# Reading a Binder Interface, Mutation by Mutation

The target is the STAS/SEC14 domain-containing protein from Kiloniella.

Target sequence: MKTSGKHSDTSVPLTNNIGVNAPSSNTGEAEEKYSTPFLYSADNPPAPKPPRVECYLDRENHIRHMVYIGTLHHEQLVPEVVEIWKSIEHLERYNNLIDLRFHKGDVGWHTVKEIGNQWDIFFNGNAPRIRTAFISRDFTFNLLIKAMQALAPEHTFQVFKTKQQALDWLSKAPPEQ

Starting binder, a minibinder of 74 residues: SFRFLSDDAMVEVARKVRRRVAHHLSSPQLPRVEPVVIDFLDFAQSSSSATGASVDDLVDKLVDIVLDALEDED

Every structure here is computed, and so is every outcome: each is a predicted change in binding, not one measured in a laboratory.

## Helix 2 against W109 and K113

The first mutant carried F43N, and its parent was the starting design. For F43N, the model expected binding to rise. Binder residue 43 lies in helix 2. F43 had rested against the target's W109 and K113; N43 kept W109 but no longer packed against K113. A likely reason is polarity: asparagine is more at home beside a charged lysine than a greasy phenylalanine ring is. F43N was carried forward, making this mutant the new parent.

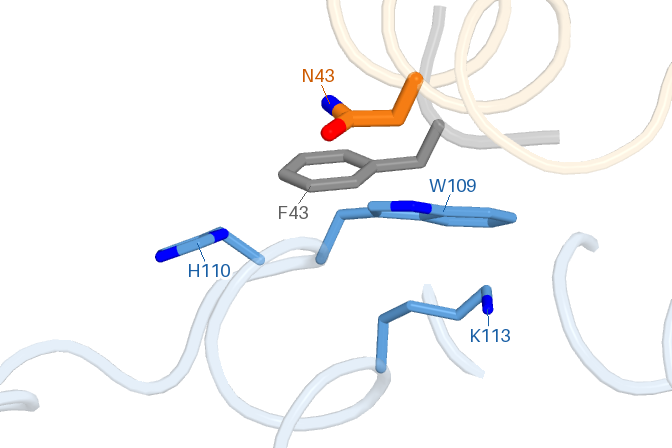
F43N in close-up, with the old binder side chain in gray, the new one in orange, and target residues W109, H110 and K113 in blue. Throughout, dashed lines are the polar contacts of just the one model drawn; the text counts only contacts that most of the models share.

The next mutation was D39N, one helical turn before N43. One would expect the D39N mutant, compared with the parent, to bind the target more tightly. D39 had made only slight contact with W109, whereas N39 packed against it. Elsewhere, N43 gained a hydrogen bond to K113, while binder residues R32 and V36 gave up contacts with F139 and T140 respectively. The neutral asparagine probably sat more easily against the aromatic ring than a charged aspartate did. D39N joined F43N in the parent.

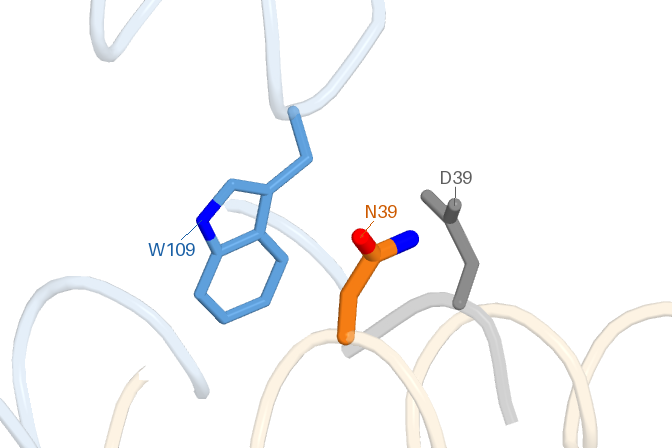
D39N in close-up, beside the target's W109.

The mutant F40N + D72N changed helix 2 and helix 3 together. The predicted complex between the target and this mutant bound far less tightly than the parent. In the parent, F40 filled a nonpolar patch formed by W109, A147 and L151. D72 formed a hydrogen bond to N142 and a salt bridge with K146, and its backbone bonded to K161. The model could not place the mutant reliably, so its new contacts cannot be read. Both mutations plausibly hurt, since one removed an aromatic ring and the other a negative charge, but the pair does not separate them. The parent stayed as it was.

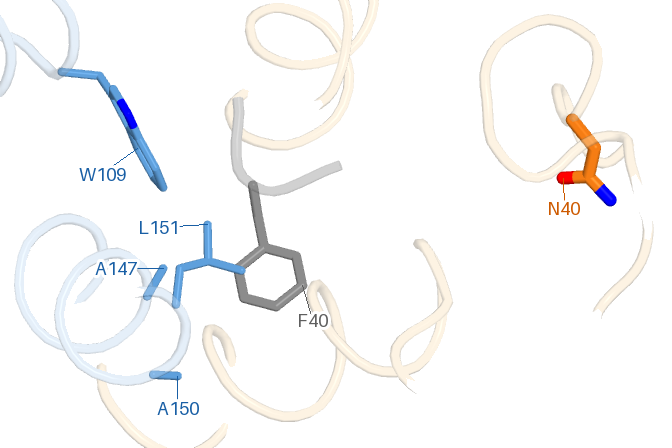
F40N laid onto the parent's pose, with target residues W109, A147, A150 and L151.

## The end of helix 3, and helix 2 revisited

D72E + E73L altered two neighbors near the end of helix 3. Predicted affinity after D72E + E73L stood far below that of the parent. E72 kept all the contacts of D72: N142, K146 and the backbone bond to K161. L73 still touched F139, as E73 had, and added R137. The only listed loss was R32's contact with T140. These contacts do not explain so large a predicted drop, and nothing here shows which mutation was responsible. The parent was kept.

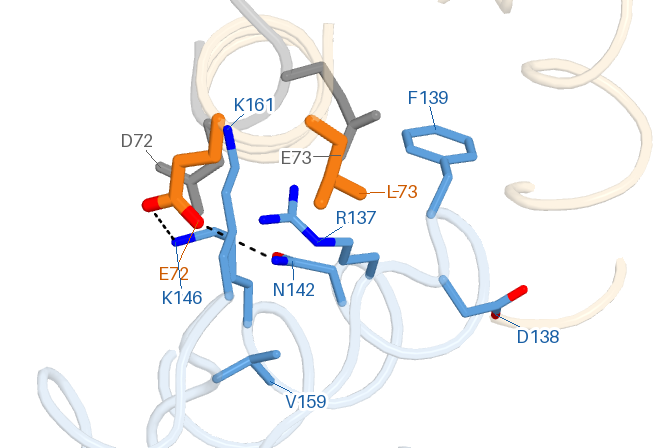
D72E and E73L in close-up, with target residues R137, D138, F139, N142, K146, V159 and K161.

N43S returned to helix 2. In the presence of N43S, binding to the target appeared greatly diminished, by the model's estimate. S43 still lay against W109, but the hydrogen bond from N43 to K113 was gone, and N39 lost its packing on W109. A few contacts appeared elsewhere, including K61 with L151. Serine is shorter than asparagine, so it may simply have been too small to keep the link to K113. The parent retained N43.

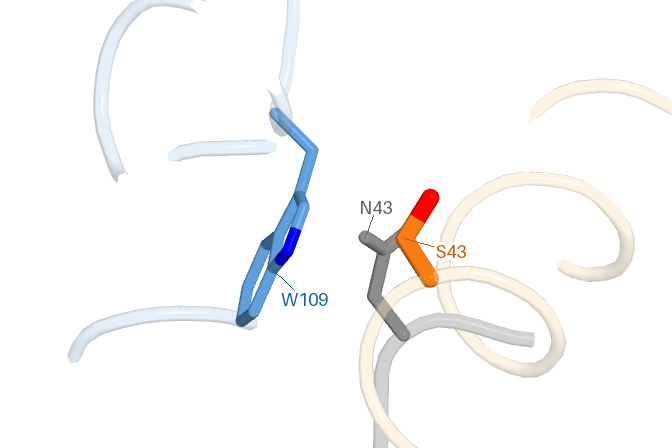
N43S in close-up, with the old binder laid onto the new pose and the target's W109 shown.

E73D shortened an acidic side chain in helix 3 while keeping its charge. For E73D, the model expected binding to fall by a large margin. D73 still packed against F139, just as E73 had. The losses lay elsewhere: N39 came away from W109, and N43 no longer bonded to K113. Since charge was preserved, the shorter reach of aspartate is the obvious suspect, though its direct contact hardly changed. E73 stayed in the parent.

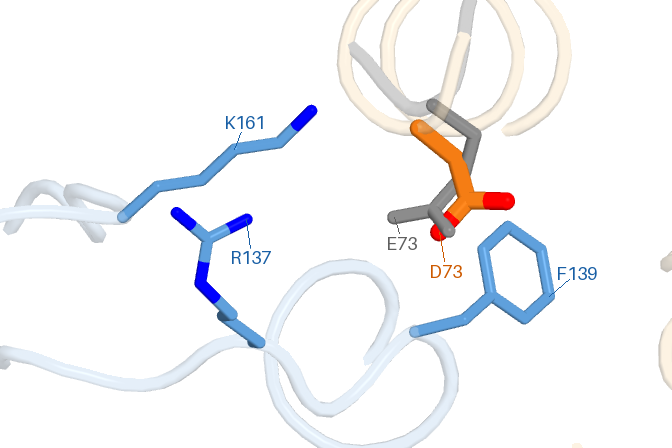
E73D in close-up, with target residues R137, F139 and K161.

S49K fell in the loop after helix 2. One would expect the S49K mutant, compared with the parent, to bind the target much more weakly. S49 had no lasting contact with the target, and K49 managed only a light touch on L151. Meanwhile, R32 lost T140 and N43 lost its hydrogen bond to K113. A charged lysine gains little from a nonpolar leucine, which may be part of the answer, but the local contacts do not account for the size of the predicted loss. S49 was retained.

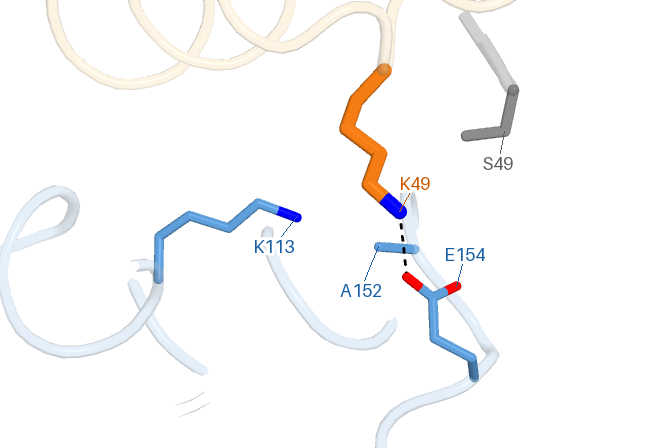
S49K in close-up, with the old binder laid onto the new pose and target residues K113, A152 and E154 shown.

N39M + E73F placed larger nonpolar side chains on both helices. The predicted complex between the target and this mutant bound far less tightly than the parent. M39 still packed against W109. F73 kept F139, added D138, and made a backbone hydrogen bond to K161. R32 also gained a salt bridge with D138. Against these gains, N43 lost its bond to K113 and I65 lost A147. The missing polar link to K113 may have mattered, but the two mutations cannot be judged apart. The parent did not change.

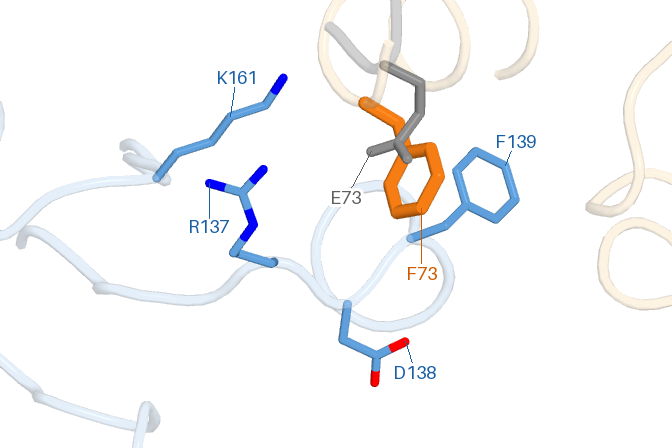
E73F in close-up, with target residues R137, D138, F139 and K161.

## Helix 3 at K146, and the loop before helix 2

D68S replaced an acidic residue in helix 3. Predicted affinity after D68S stood below that of the parent. D68 had packed against K146 and formed a salt bridge with it; S68 stayed close and made a hydrogen bond instead. N39 also lost W109, and N43 lost K113. The simplest inference is electrostatic: neutral serine cannot replace the attraction between aspartate and a positively charged lysine. D68 was kept.

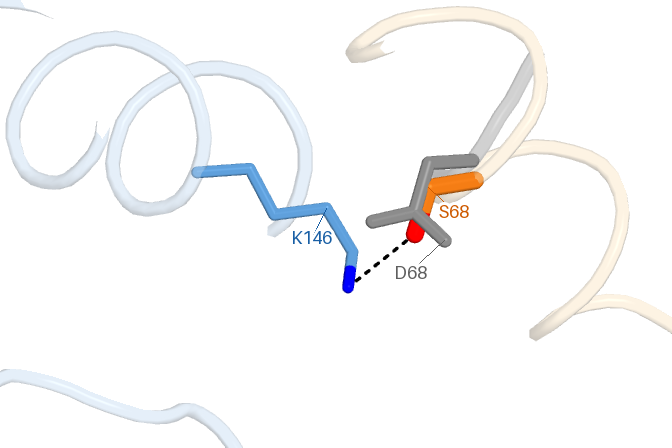
D68S in close-up, beside the target's K146.

R32T + A44G paired a mutation in the loop before helix 2 with one inside that helix. In the presence of R32T + A44G, predicted binding to the target appeared greatly diminished. R32 had packed against T140, while T32 had no lasting contact. G44 made the same faint contact with L151 as A44. The loop also shifted its partners: P31 and V33 reached F139, V33 reached L143, and Q29 lost F139. On paper, contacts were gained as well as lost, so they do not explain the outcome. Neither mutation was carried forward.

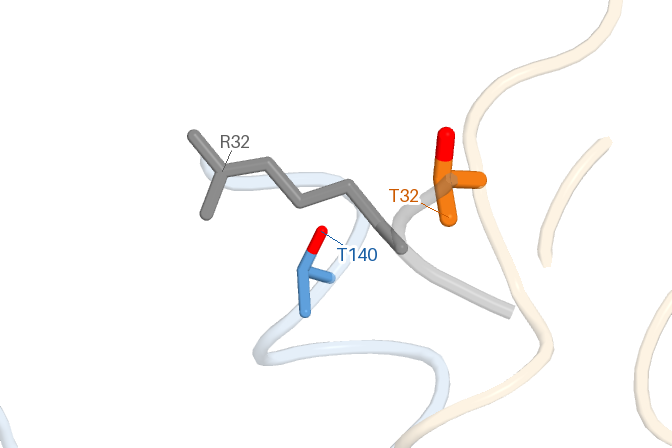
R32T in close-up, beside the target's T140.

I65E + D68Y changed two helix 3 residues that face K146. For I65E + D68Y, the model expected binding to fall by a large margin. In the parent, I65 packed against K146 and A147, while D68 held K146 through its salt bridge. The mutant could not be placed with confidence, leaving its own contacts unknown. One plausible cost was the loss of D68's negative charge opposite K146, though I65E may have contributed as much. The parent kept both original residues.

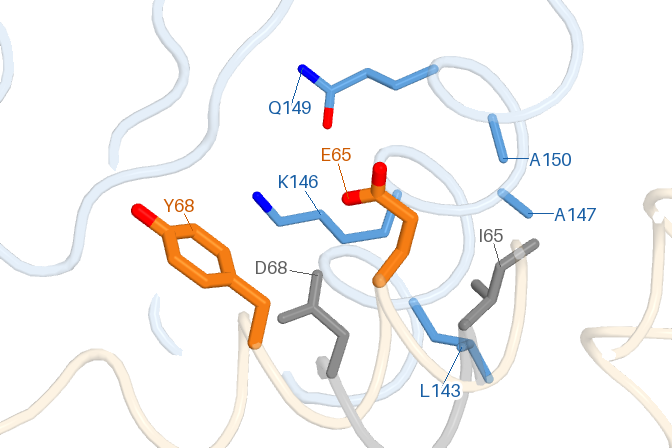
I65E and D68Y in close-up, with target residues L143, K146, A147, Q149 and A150.

L25R + R32Y joined a helix 1 mutation to one in the following loop. One would expect this mutant, compared with the parent, to bind the target more weakly. L25 had packed against F139, but R25 had no lasting contact. Y32 kept T140 and added F139. Farther away, N39 lost W109 and N43 lost K113. Exchanging a nonpolar leucine for a charged arginine beside an aromatic ring may have been costly, although R32Y was never separated from it. The parent stood.

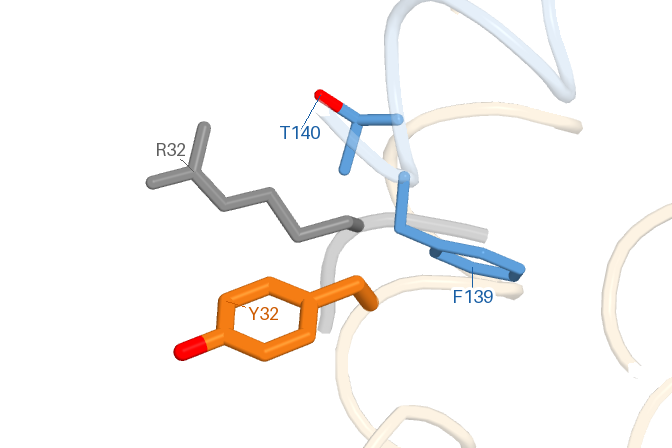
R32Y in close-up, with target residues F139 and T140.

## The packed center around L143 and A147

V36T + A69Y changed one residue in helix 2 and one in helix 3. The predicted complex between the target and this mutant bound far less tightly than the parent. V36 had packed against L143, and A69 had nestled among F139, L143 and K146. No trustworthy placement emerged for the mutant. Size offers a reasonable inference, because tyrosine is far bulkier than the alanine it replaced in that close-packed spot. The share owed to V36T remains unknown. Both parent residues were retained.

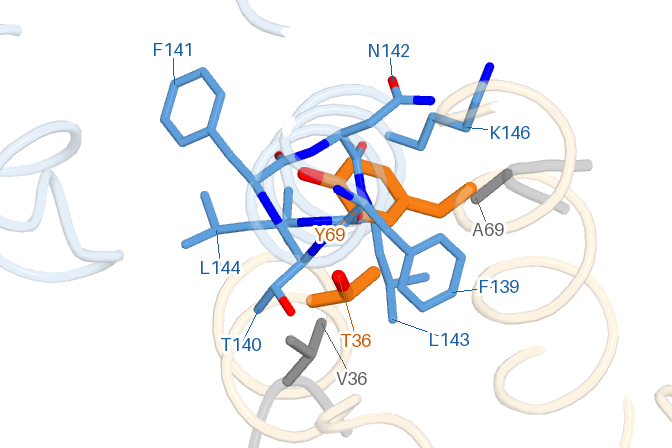
V36T and A69Y laid onto the parent's pose, with target residues F139, T140, F141, N142, L143, L144 and K146.

V36M tested position 36 by itself. Predicted affinity after V36M stood far below that of the parent. Valine had packed against L143; the model gave no dependable position for methionine. Both side chains are nonpolar, so greasiness alone was not enough. Methionine is longer, and it may not have fitted the space that valine filled. V36 remained in the parent.

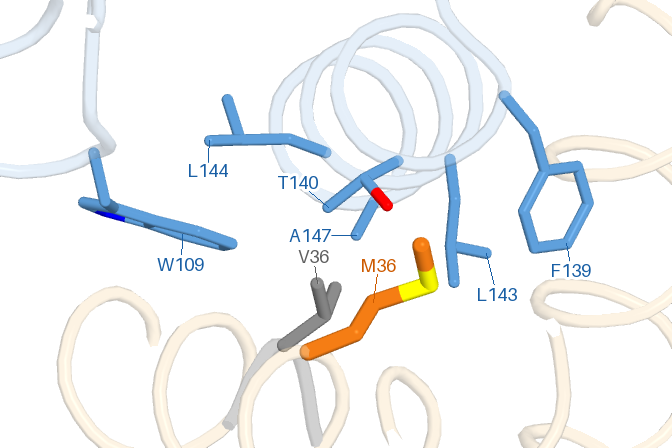
V36M laid onto the parent's pose, with target residues W109, F139, T140, L143, L144 and A147.

F40G + D72S revisited the helix 2 and helix 3 pair. In the presence of F40G + D72S, predicted binding to the target appeared greatly diminished. The parent's F40 packed against W109, A147 and L151, and D72 engaged N142, K146 and K161. Again the mutant had no reliable placement. Glycine has no side chain with which to fill F40's nonpolar patch, a likely cost, but D72S also removed a charge. As with F40N + D72N, the effects stay entangled. The parent was unchanged.

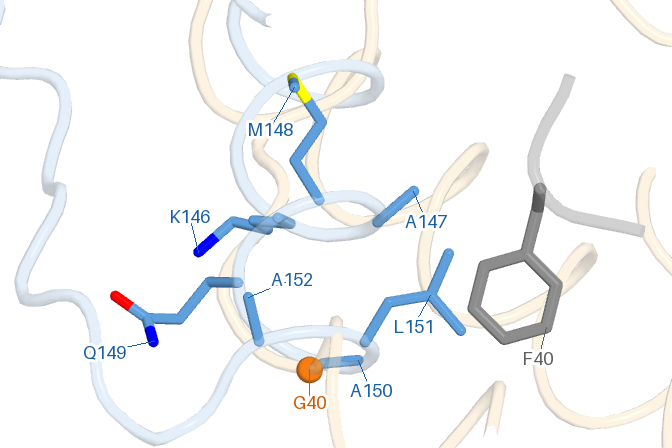
F40G laid onto the parent's pose, with target residues K146, A147, M148, Q149, A150, L151 and A152.

## The L151 edge and the neighboring loops

A44M + E73D combined a helix 2 mutation with one already seen alone in helix 3. For A44M + E73D, the model expected binding to hold at about the parent's level. A44 had only grazed L151, whereas M44 packed against it. D73 kept F139 and made a backbone hydrogen bond to K161. Since E73D alone was predicted to be far worse, the added nonpolar contact from A44M may have offset its cost, but A44M was not tested alone. With no clear gain, the parent was kept.

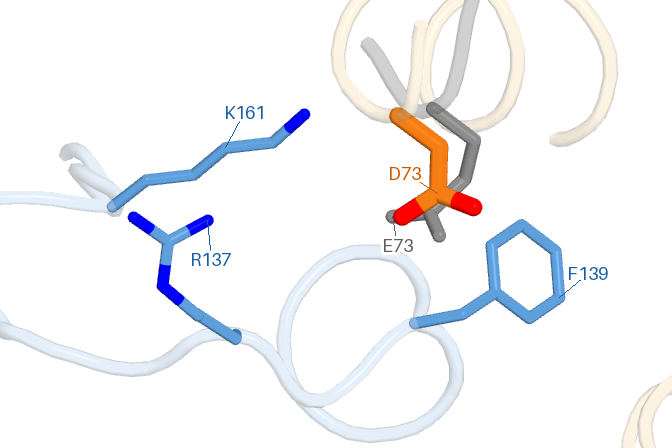
E73D, from the mutant A44M + E73D, in close-up with target residues R137, F139 and K161.

R32S + A50F changed the loops on either side of helix 2. One would expect this mutant, compared with the parent, to bind the target more tightly. A50 had made no lasting contact; F50 packed against L151. S32 only brushed F139 and T140, where R32 had packed against T140. P31 and V33 gained F139, V33 also gained L143, and Q29 lost F139. The new nonpolar contact at L151 is a plausible source of the gain. The loop shift is a weaker explanation, because R32T + A44G showed the same shift with a poor outcome. Both mutations were carried forward together.

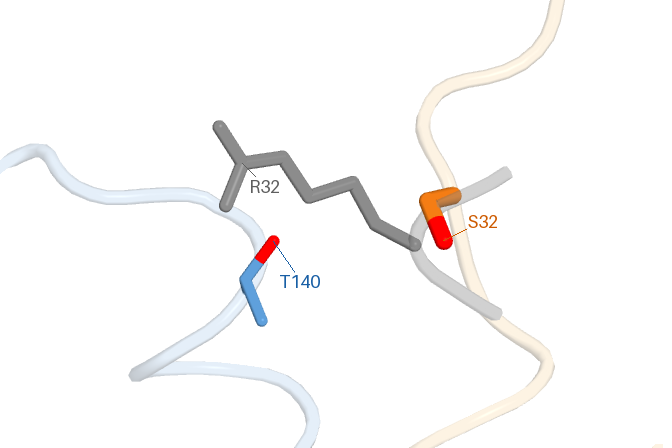
R32S in close-up, beside the target's T140.

Q29K added a positive charge in the loop before helix 2. The predicted complex between the target and the Q29K mutant bound about as tightly as the parent. Neither Q29 nor K29 had a lasting contact with the target, so a small effect is unsurprising. The parent kept Q29.

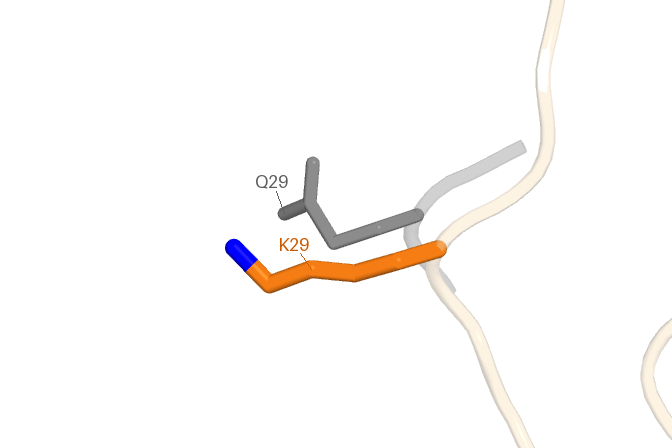
Q29K in close-up, with no target residue near enough to be drawn.

## The final design

The best design overall was therefore the R32S + A50F mutant, which also carried F43N and D39N. It was predicted to bind far better than the starting design, and its modelled interface was confident.

Final binder: SFRFLSDDAMVEVARKVRRRVAHHLSSPQLPSVEPVVINFLDNAQSSSSFTGASVDDLVDKLVDIVLDALEDED

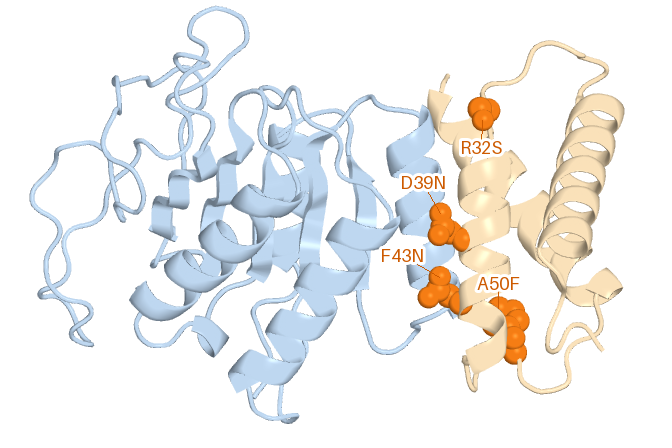
The whole final complex, with the target in pale blue, the binder in pale orange, and the side chains that differ from the start as orange spheres.

## What this target wants from a binder

On helix 2, the predictions favor neutral, polar asparagines at 39 and 43, where W109 and K113 lie. N43 did better than either phenylalanine or serine, and N39 better than aspartate. Between them, F40 supplies an aromatic ring to W109, A147 and L151. Replacing it accompanied large predicted losses, though always with a change at D72. V36 should stay compact and nonpolar against L143 and L144, since even methionine was predicted to be costly.

On helix 3, the target's K146 calls for negative charge. D68 has the clearer support, because D68S alone was predicted to weaken binding. D72 also meets N142 and K161, but its replacements were never tested alone. Keep I65 nonpolar and A69 small as working assumptions, as both were changed only in company. E73 is best left as glutamate: even aspartate was predicted to be far worse alone, although it came out level alongside A44M.

At the edge, L151 appears to welcome a nonpolar partner such as F50, with the caution that A50F arrived together with R32S. Avoid lysine at 49, bulk at V36, and the loss of acidic charge opposite K146. Finally, a contact list is a guide, not a verdict: several mutants kept or gained contacts and were still predicted to bind worse.